# Antibody Fv variants against a small heat shock protein domain

The target was an SHSP domain-containing protein from a Planctomycetota bacterium; the sequence may be one domain of it. Small heat shock proteins are known as chaperones that help keep other proteins from aggregating. The binder was an antibody Fv with a heavy chain (HC) and a light chain (LC). Structures and binding outcomes alike were computed with a model, not measured.

Target: MHPLRRRTVVLVPIDFWERVNQLHREVNRLFDEALRAVRPALIFDTHIELIPPVDICVDEAFVTVVVALPGALPEDVDVALEGDDTLVVRGRIERPVWGRVVQQECRFGPFERHIRLPERVETANLSEAEMSEGLLVVRLRRKRL

Starting design: VH: EVQLVESGGGLVQPGGSLRLSCAASGFTFSDADIHWVRQAPGKGLEWVGLILVKYDYPIYDPKFQDRATISADNSKNTAYLQMNSLRAEDTAVYYCARSDDRGIAYWGQGTLVTVSS VL: DIQMTQSPSSLSASVGDRVTITCRASRDVSKYLNWYQQKPGKAPKVLIYYADKLEEGVPSRFSGSGSGTDYTLTISSLQPEDFATYYCLQSSGPRSTFGQGTKVEIK

Here is the predicted structure of the unmutated complex.
């Protein structure tokens, strides 16, 4: 049982909510600025090249790389290994035309990520790459000693 | 030379807990995969789980997930198995083992845990 | 989870016999299957890894074969020291699974 039920019978002045929202926006802006200063390649804005977010997971047999590519078509994504320690994901996400853009936070266009793996992997057979629900999932078998 | 030495076995009451140690030497412990495998008297081998020491990440057989904890201490080159809510069927020899590209290839001698009232 | 069914559960054989032990996986394990020998009071010892590769120091009378879901351990001419219990282990995915074992006894 969760999430929180609406028990919001709290009468607060309307300017209170405006102040809360203002603080929220300011905290988010400062946070975004800090992240850009430290890791600008990980922060997207409307004028920066598309850099897809990546998770790397491990289990007994696999290093699994998950790449968020919302809107990408499988035929537009290319996956390759450089050596046994770097996964290269490249392609393009096309933006459909829905009219004049008046606010843009979604990322579209060409992308290329060179993803350093946390350990060496077997270099045979990349057929274990799958795309579903806007995620590219690449399962790479661990090359233990 | 790879060595694994289990300790911490003995007699435990039902409902109690065990905490086993696996002291390791002869390989880089911080990059290792360390398994726990048990064998009840007269029965077969049963995989309990492992820890990916590099990532401090344990993986369990679902049978043990609710009551087992596998951990590692790099400063001591030692892996641990803790199990709670012990029952008579948990009586077994407990092995630690290391895997490499040949699978689980290096085994300790085992330590006996007896769960008896 | 992958289930491993090992057969037979036990067998009686004479020195010099050819012995065959099988393991069947509930899903394709892609040759990530090992065979182990265990004598009473001792830790298991790996005989075969990756379905068909002989571990160093293991006599050539031991061999492994198989692919997909079906795997076989063969002892071409059983010796007195081969009376033991044999286990398969799959390690093809996130978790490993043993077969239930096969006890090889003197007839």
């Amino acid at each position: 049982m969760h999430p929180l039920r609406r028990r919001t019978v709290v009468l607060v002045p309307i300017d209170f909510w405006e102040r809360v929202n203002q603080l929220h926006r300011e905290v988010n802006r400062l946070f975004d600025e800090a992240l850009r200063a430290v890791r600008p390649a990980l922060i997207f804005d409307t004028h920066i090249e598309l850099i897809p977010p990546v998770d790397i997971c491990v289990d007994e047999a696999f290093v699994t790389v998950v790449v968020a590519l919302p809107g990408a078509l499988p035929e537009d994504v290319d996956v390759a290994l450089e050596g046994d320690d770097t996964l290269v994901v490249r392609g393009r996400i096309e933006r459909p035309v829905w009219g004049r853009v008046v606010q843009q936070e979604c990322r579209f266009g060409p992308f290329e990520r060179h993803i350093r793996l946390p350990e060496r992997v077997e270099t045979a057979n990349l057929s274990e790459a799958e795309m579903s629900e806007g995620l590219l999932v690449v399962r790479l078998r661990r090359k233990r000693l | 030379e790879v060595q694994l030495v289990e300790s911490g076995g003995g007699l435990v009451q039902p409902g109690g807990s065990l905490r086993l140690s696996c002291a390791a030497s002869g390989f880089t412990f911080s990059d290792a995969d360390i398994h726990w495998v048990r064998q009840a008297p007269g029965k077969g081998l049963e995989w309990v789980g492992l820890i990916l020491v590099k990532y401090d990440y344990p993986i369990y057989d679902p049978k043990f997930q609710d009551r087992a904890t596998i951990s590692a201490d790099n400063s001591k080159n030692t892996a641990y198995l803790q199990m709670n809510s012990l029952r008579a069927e948990d009586t077994a020899v407990y092995y630690c083992a290391r895997s490499d590209d040949r699978g689980i290839a290096y085994w300790g001698q085992g330590t006996l845990v007896t769960v008896s009232s | 989870d992958i289930q491993m069914t090992q057969s037979p559960s036990s067998l009686s054989a004479s020195v010099g016999d050819r012995v065959t032990i099988t393991c069947r996986a509930s899903r394709d394990v892609s040759k990530y299957l090992n065979w182990y020998q265990q004598k009473p009071g001792k830790a298991p010892k790996v005989l075969i890894y990756y379905a068909d590769k002989l571990e160093e120091g293991v006599p050539s009378r031991f061999s492994g074969s198989g692919s997909g879901t079906d795997y076989t351990l063969t002892i071409s001419s059983l010796q007195p020291e081969d009376f033991a219990t044999y286990y398969c282990l799959q390690s093809s995915g996130p978790r490993s699974t043993f077969g239930q074992g096969t006890k090889v006894e003197i007839k």

Residues are numbered sequentially along each chain. The target site mixed opposite charges: acidic D59, E60 and E119 lay among basic R141, R142 and R144. V58, F62, A61, P118 and L145 added nonpolar surface, and N125 a polar one. In the starting design, HC L50, L52, Y55 and I59 packed against this site, HC D33 formed salt bridges with target R142 and R144, and LC CDR3 bonded to target E60 and R141. This design was the first reference.

## 1. HC L52→G with LC G93→N

This variant combined the swaps HC L52→G (CDR-H2) and LC G93→N (CDR-L3). It was predicted to be strongly damaging, so the reference stayed. L52 had packed on target V58 and D59, while G93 made only slight contact with E60, A61 and F62. The model gave no dependable pose for the variant. Glycine has no side chain to replace leucine's nonpolar packing, a likely contributor, though the two swaps were not separated.

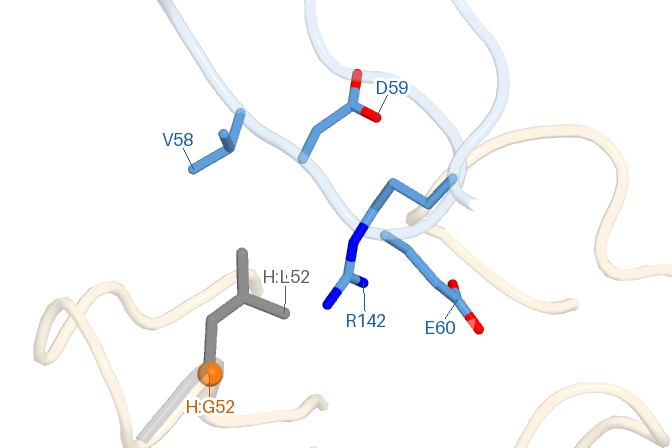
HC L52→G laid onto the reference's pose, with the old side chain in gray, the new residue in orange and target V58, D59, E60 and R142 in blue. The close-ups each come from a single predicted structure, whose polar contacts are dashed; some don't hold up in repeat predictions, and the text doesn't count them.

## 2. HC L50→M with LC Y32→S

Here the swaps were HC L50→M (CDR-H2) and LC Y32→S (CDR-L1). The variant ranked worse than the reference, which was kept. M50 still packed on target E60, as L50 had. Y32 had packed on target R141; S32 hydrogen-bonded to it instead, and the backbone bond from LC S92 to R141 disappeared. Serine is much smaller than tyrosine, so lost packing may explain the decline, but the pair was tested only together.

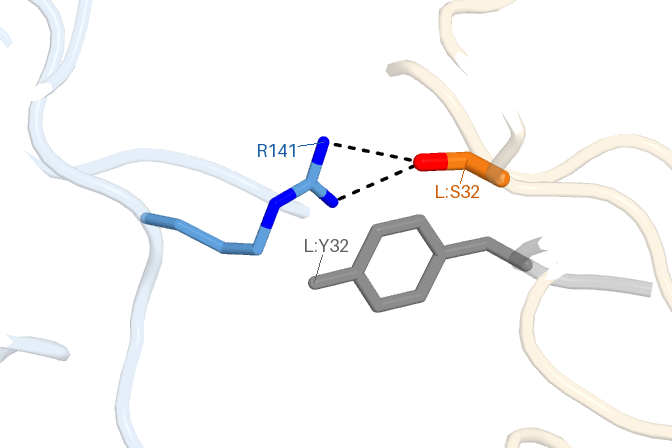
LC Y32→S beside target R141.

## 3. LC S30→E with LC G93→I

Two light-chain swaps were made, S30→E (CDR-L1) and G93→I (CDR-L3). Together they were predicted to boost binding, and both were carried into the new reference. S30 had no steady target contact, whereas E30 formed a salt bridge with target R141, a natural match of opposite charges. I93 made no steady contact of its own. Elsewhere, HC I59 and LC P94 gained packing on target E60, the LC S92 side chain bonded to R141, and HC L52 lost its packing on V58. The new salt bridge is a plausible source of the gain, but G93→I cannot be ruled out.

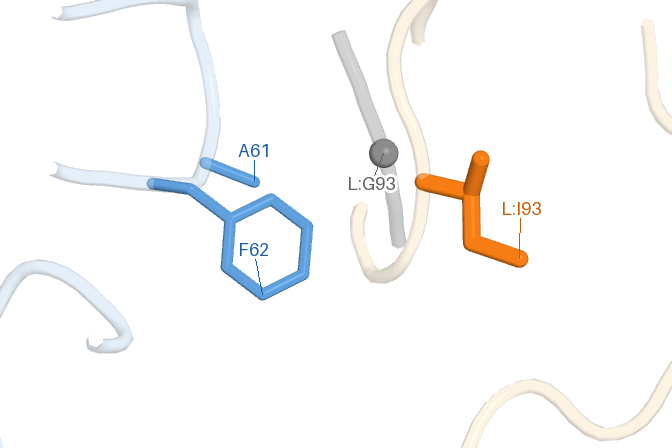
LC G93→I with target A61 and F62.

## 4. LC S92→G

This variant carried one swap, LC S92→G in CDR-L3. It was predicted to be advantageous and became the reference. The serine's side-chain bond to target R141 was lost, but the backbone bond to R141 remained, since that needs no side chain. HC D33 regained a salt bridge with target R144, while LC Y32 lost a hydrogen bond to E122. The improvement belongs to this swap, though the contacts only partly explain it.

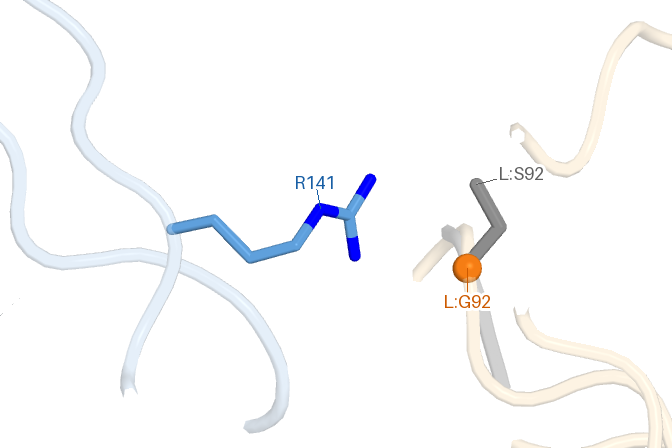
LC S92→G beside target R141.

## 5. HC Y55→L with HC D101→N and LC Y32→G

Three swaps were combined: HC Y55→L (CDR-H2), HC D101→N (CDR-H3) and LC Y32→G (CDR-L1). The modelled interface deteriorated, and the reference was retained. Y55 had packed on target V58 and P118 and bonded to E119; L55 kept only the packing on V58. N101 lost a backbone-to-backbone bond with target R144, and G32 lost both the packing on R141 and a bond to N125. HC L52 shifted its packing from D59 to R142, and LC E30 gained a salt bridge with R139. Leucine and glycine cannot supply tyrosine's ring or hydroxyl, which probably contributed, but the shares are unknown.

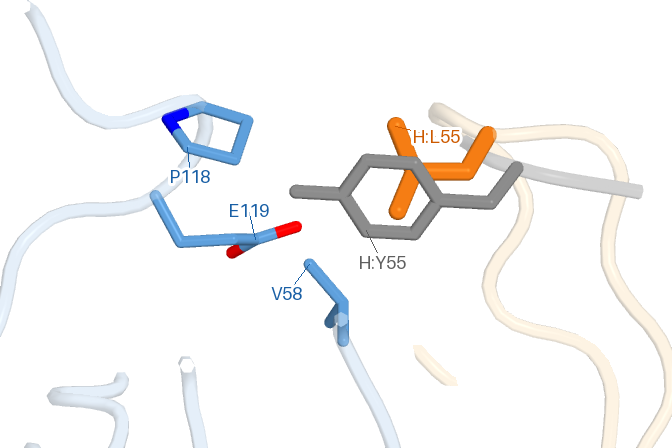
HC Y55→L with target V58, P118 and E119.

## 6. LC Y32→R with LC G92→Y and LC P94→V

All three swaps lay in the light chain: Y32→R in CDR-L1, and G92→Y and P94→V in CDR-L3. The combination was predicted to be severely harmful and was not carried forward. In the reference, Y32 packed on target R141 and bonded to N125, G92 made a backbone bond to R141, and P94 packed on E60, A61 and F62. None of these could be traced in the variant, whose pose was unreliable. R32 would place a positive charge where tyrosine had met the positive R141, a possible cause among three.

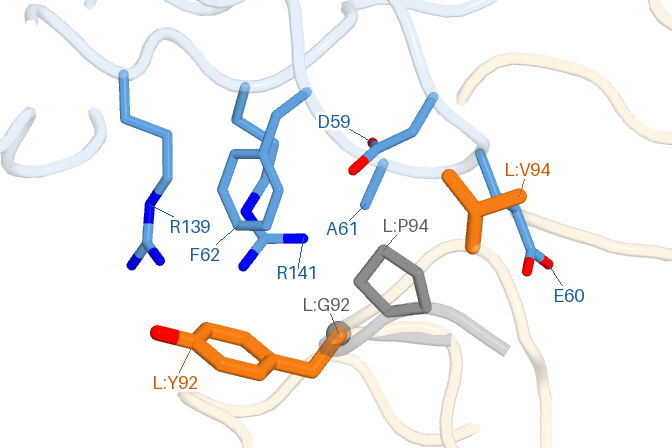
LC P94→V and G92→Y laid onto the reference's pose, with target D59, E60, A61, F62, R139 and R141.

## 7. HC L52→R with HC R98→I and LC G92→Q

The swaps were HC L52→R (CDR-H2), HC R98→I (CDR-H3) and LC G92→Q (CDR-L3). This variant ranked far worse, leaving the reference unchanged. L52 had packed on target D59, R98 had touched L145 lightly, and G92 had held its backbone bond to R141. No trustworthy pose emerged. An arginine might have been expected to pair with acidic D59, yet any such attraction did not rescue the combination; loss of leucine's nonpolar side chain may have mattered more.

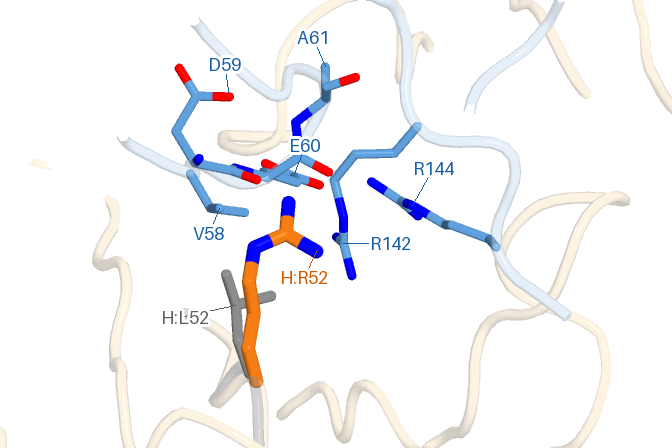
HC L52→R laid onto the reference's pose, with target V58, D59, E60, A61, R142 and R144.

## 8. HC L50→R with LC S91→E

This variant joined HC L50→R (CDR-H2) to LC S91→E (CDR-L3). Binding was predicted to diminish sharply, and neither swap was kept. L50 had packed on target E60, and S91 had lightly touched A61 and R141. Both new side chains had oppositely charged target residues in view, but the model found no convincing pose. The contacts therefore cannot show which swap was at fault.

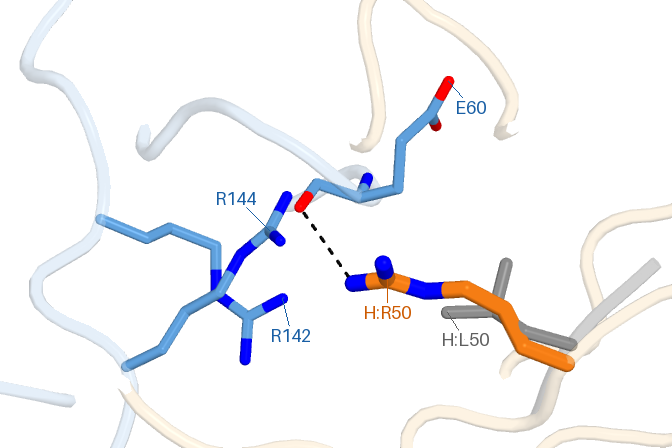
HC L50→R with target E60, R142 and R144.

## 9. HC D33→Q with LC E30→W

Here HC D33→Q (CDR-H1) was paired with LC E30→W (CDR-L1). The variant was predicted to be highly damaging, so the reference stood. D33 had formed salt bridges with target R142 and R144, and E30 with R141. Neither glutamine nor tryptophan carries a negative charge, so the likely explanation is the loss of both acidic partners to the arginines. The pose was too uncertain to show any new contacts.

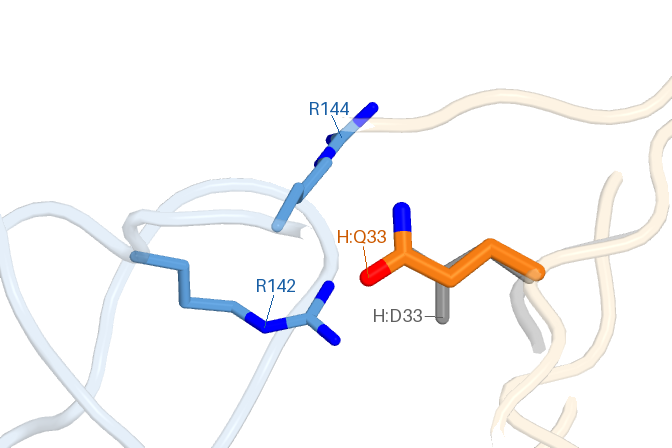
HC D33→Q laid onto the reference's pose, with target R142 and R144.

## 10. HC L50→R with HC L52→Y and HC D100→S

Three heavy-chain swaps were made: L50→R and L52→Y in CDR-H2, and D100→S in CDR-H3. The modelled interface deteriorated greatly, and the reference remained in place. L50 had packed on target E60, L52 on D59, and D100 had grazed R144 and L145. With no settled pose, the new contacts are unknown. Replacing both leucines with bulkier, more polar side chains may have disrupted the packing there.

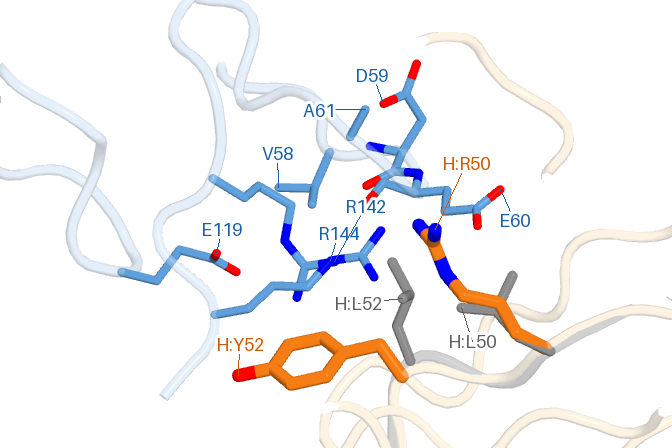
HC L52→Y and L50→R laid onto the reference's pose, with target V58, D59, E60, A61, E119, R142 and R144.

## 11. LC P94→N

The single swap was LC P94→N in CDR-L3. It was predicted to be tolerated, with about the same rank, and was not carried forward. P94 had packed on target E60, A61 and F62. N94 packed on D59 instead, and its side chain bonded to the backbone of E60, while LC R95 gained a backbone bond to E60. New polar contacts probably offset the lost nonpolar packing.

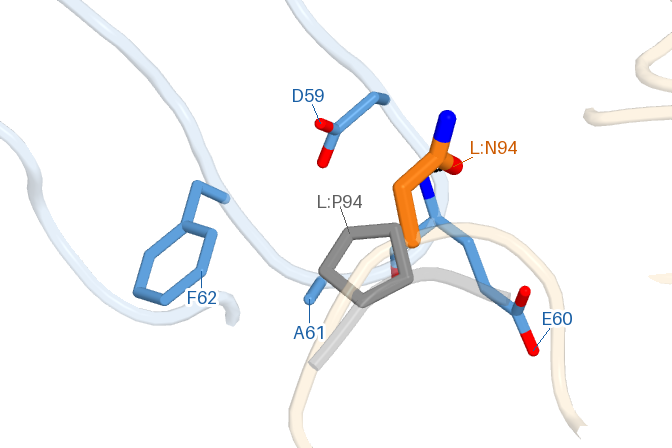
LC P94→N with target D59, E60, A61 and F62.

## 12. HC D33→A with LC S96→N

This variant paired HC D33→A (CDR-H1) with LC S96→N (CDR-L3). It ranked far worse, and the reference was unchanged. A33 had no steady target contact in place of D33's salt bridges with R142 and R144. S96 had bonded to target E60 through both backbone and side chain; N96 only grazed it. HC K54 gained a salt bridge with E119, and HC Y55 and D101 gained packing on E119 and R144, but HC I59 and LC P94 lost some. Alanine's lack of charge is a likely factor, alongside the S96 losses.

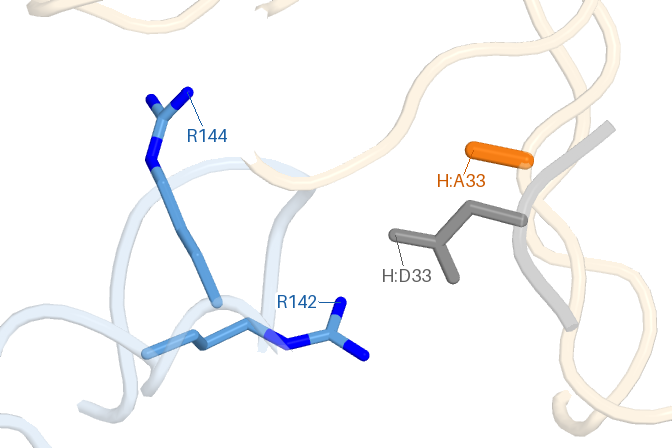
HC D33→A with target R142 and R144.

## 13. HC I104→L with LC S91→D and LC P94→N

The swaps were HC I104→L (CDR-H3), LC S91→D and LC P94→N (both CDR-L3). Together they were predicted to be helpful, and all three entered the new reference. D91 formed a salt bridge, packing and a backbone bond with target R144, where S91 had only touched A61 and R141. N94 made the same contacts as in variant 11, and R95 again bonded to E60. L104, like I104, had no steady target contact. HC D33 lost its salt bridge with R144 but kept R142. Since P94→N alone had changed little, the acidic D91 is a plausible main contributor, though I104→L was not isolated.

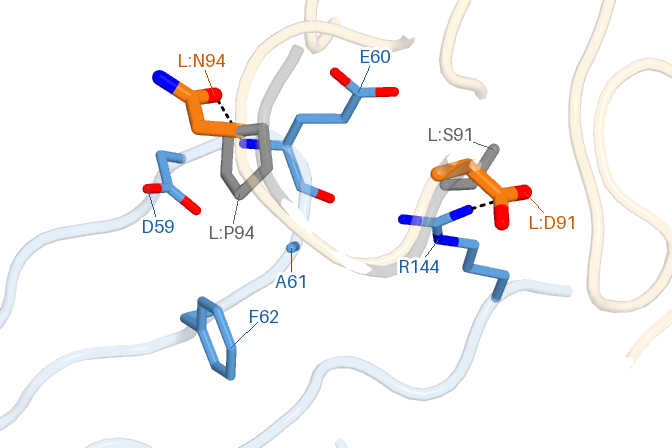
LC P94→N and S91→D with target D59, E60, A61, F62 and R144.

## 14. HC L50→F with HC I59→L and LC N94→Q

The last variant combined HC L50→F and I59→L (both CDR-H2) with LC N94→Q (CDR-L3). It was predicted to be strongly harmful, and the reference was kept. F50 still packed on target E60, but L59 lost its packing on D59 and only grazed E60. Q94 packed on D59 without N94's bond to the E60 backbone. HC D100 gained packing on L145. These losses fit the direction of the result, but hardly account for its size.

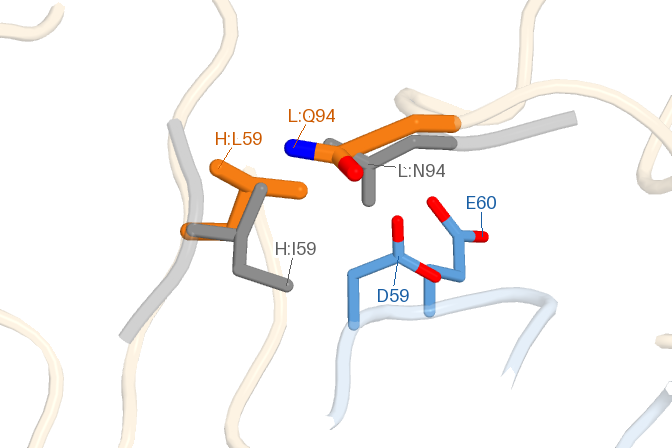
LC N94→Q and HC I59→L with target D59 and E60.

## Overall best design

The best design was the one from variant 13, predicted to bind far better than the starting design. It carried HC I104→L and LC S30→E, S91→D, S92→G, G93→I and P94→N.

Final design: VH: EVQLVESGGGLVQPGGSLRLSCAASGFTFSDADIHWVRQAPGKGLEWVGLILVKYDYPIYDPKFQDRATISADNSKNTAYLQMNSLRAEDTAVYYCARSDDRGLAYWGQGTLVTVSS VL: DIQMTQSPSSLSASVGDRVTITCRASRDVEKYLNWYQQKPGKAPKVLIYYADKLEEGVPSRFSGSGSGTDYTLTISSLQPEDFATYYCLQDGINRSTFGQGTKVEIK

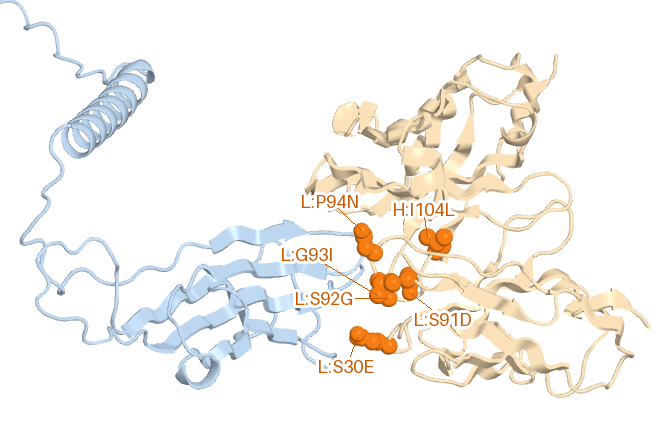
The whole final complex, with the target pale blue, the binder pale orange and side chains that differ from the start shown as orange spheres.

## What this target wants from a binder

The predictions favored acidic side chains facing the target's arginines. In the final model, HC D33 paired with R142, LC E30 with R141 and LC D91 with R144. Both variants that removed the charge at D33 fell sharply, although each carried a second swap. Acidity alone was no guarantee: S91→E failed alongside HC L50→R, so glutamate at LC 91 remains unresolved.

Around target D59 and E60, the predictions favored keeping nonpolar HC L50, L52 and I59. Every variant altering them ranked worse, always with other swaps present. Arginine at HC 50 or 52 is best avoided, even beside acidic residues. Tyrosines at HC 55 and LC 32 also appear worth keeping, for their packing and hydrogen bonds; no replacement tried there ranked better, though none was tested alone.

In CDR-L3, glycine at LC 92 was favored on its own evidence, while larger Y and Q appeared only in failed combinations. LC 94 accepted proline or asparagine about equally, and S96 is a sensible residue to keep for its bonds to E60. The benefits of LC I93 and HC L104 remain uncertain, since neither made steady target contact or was tested alone.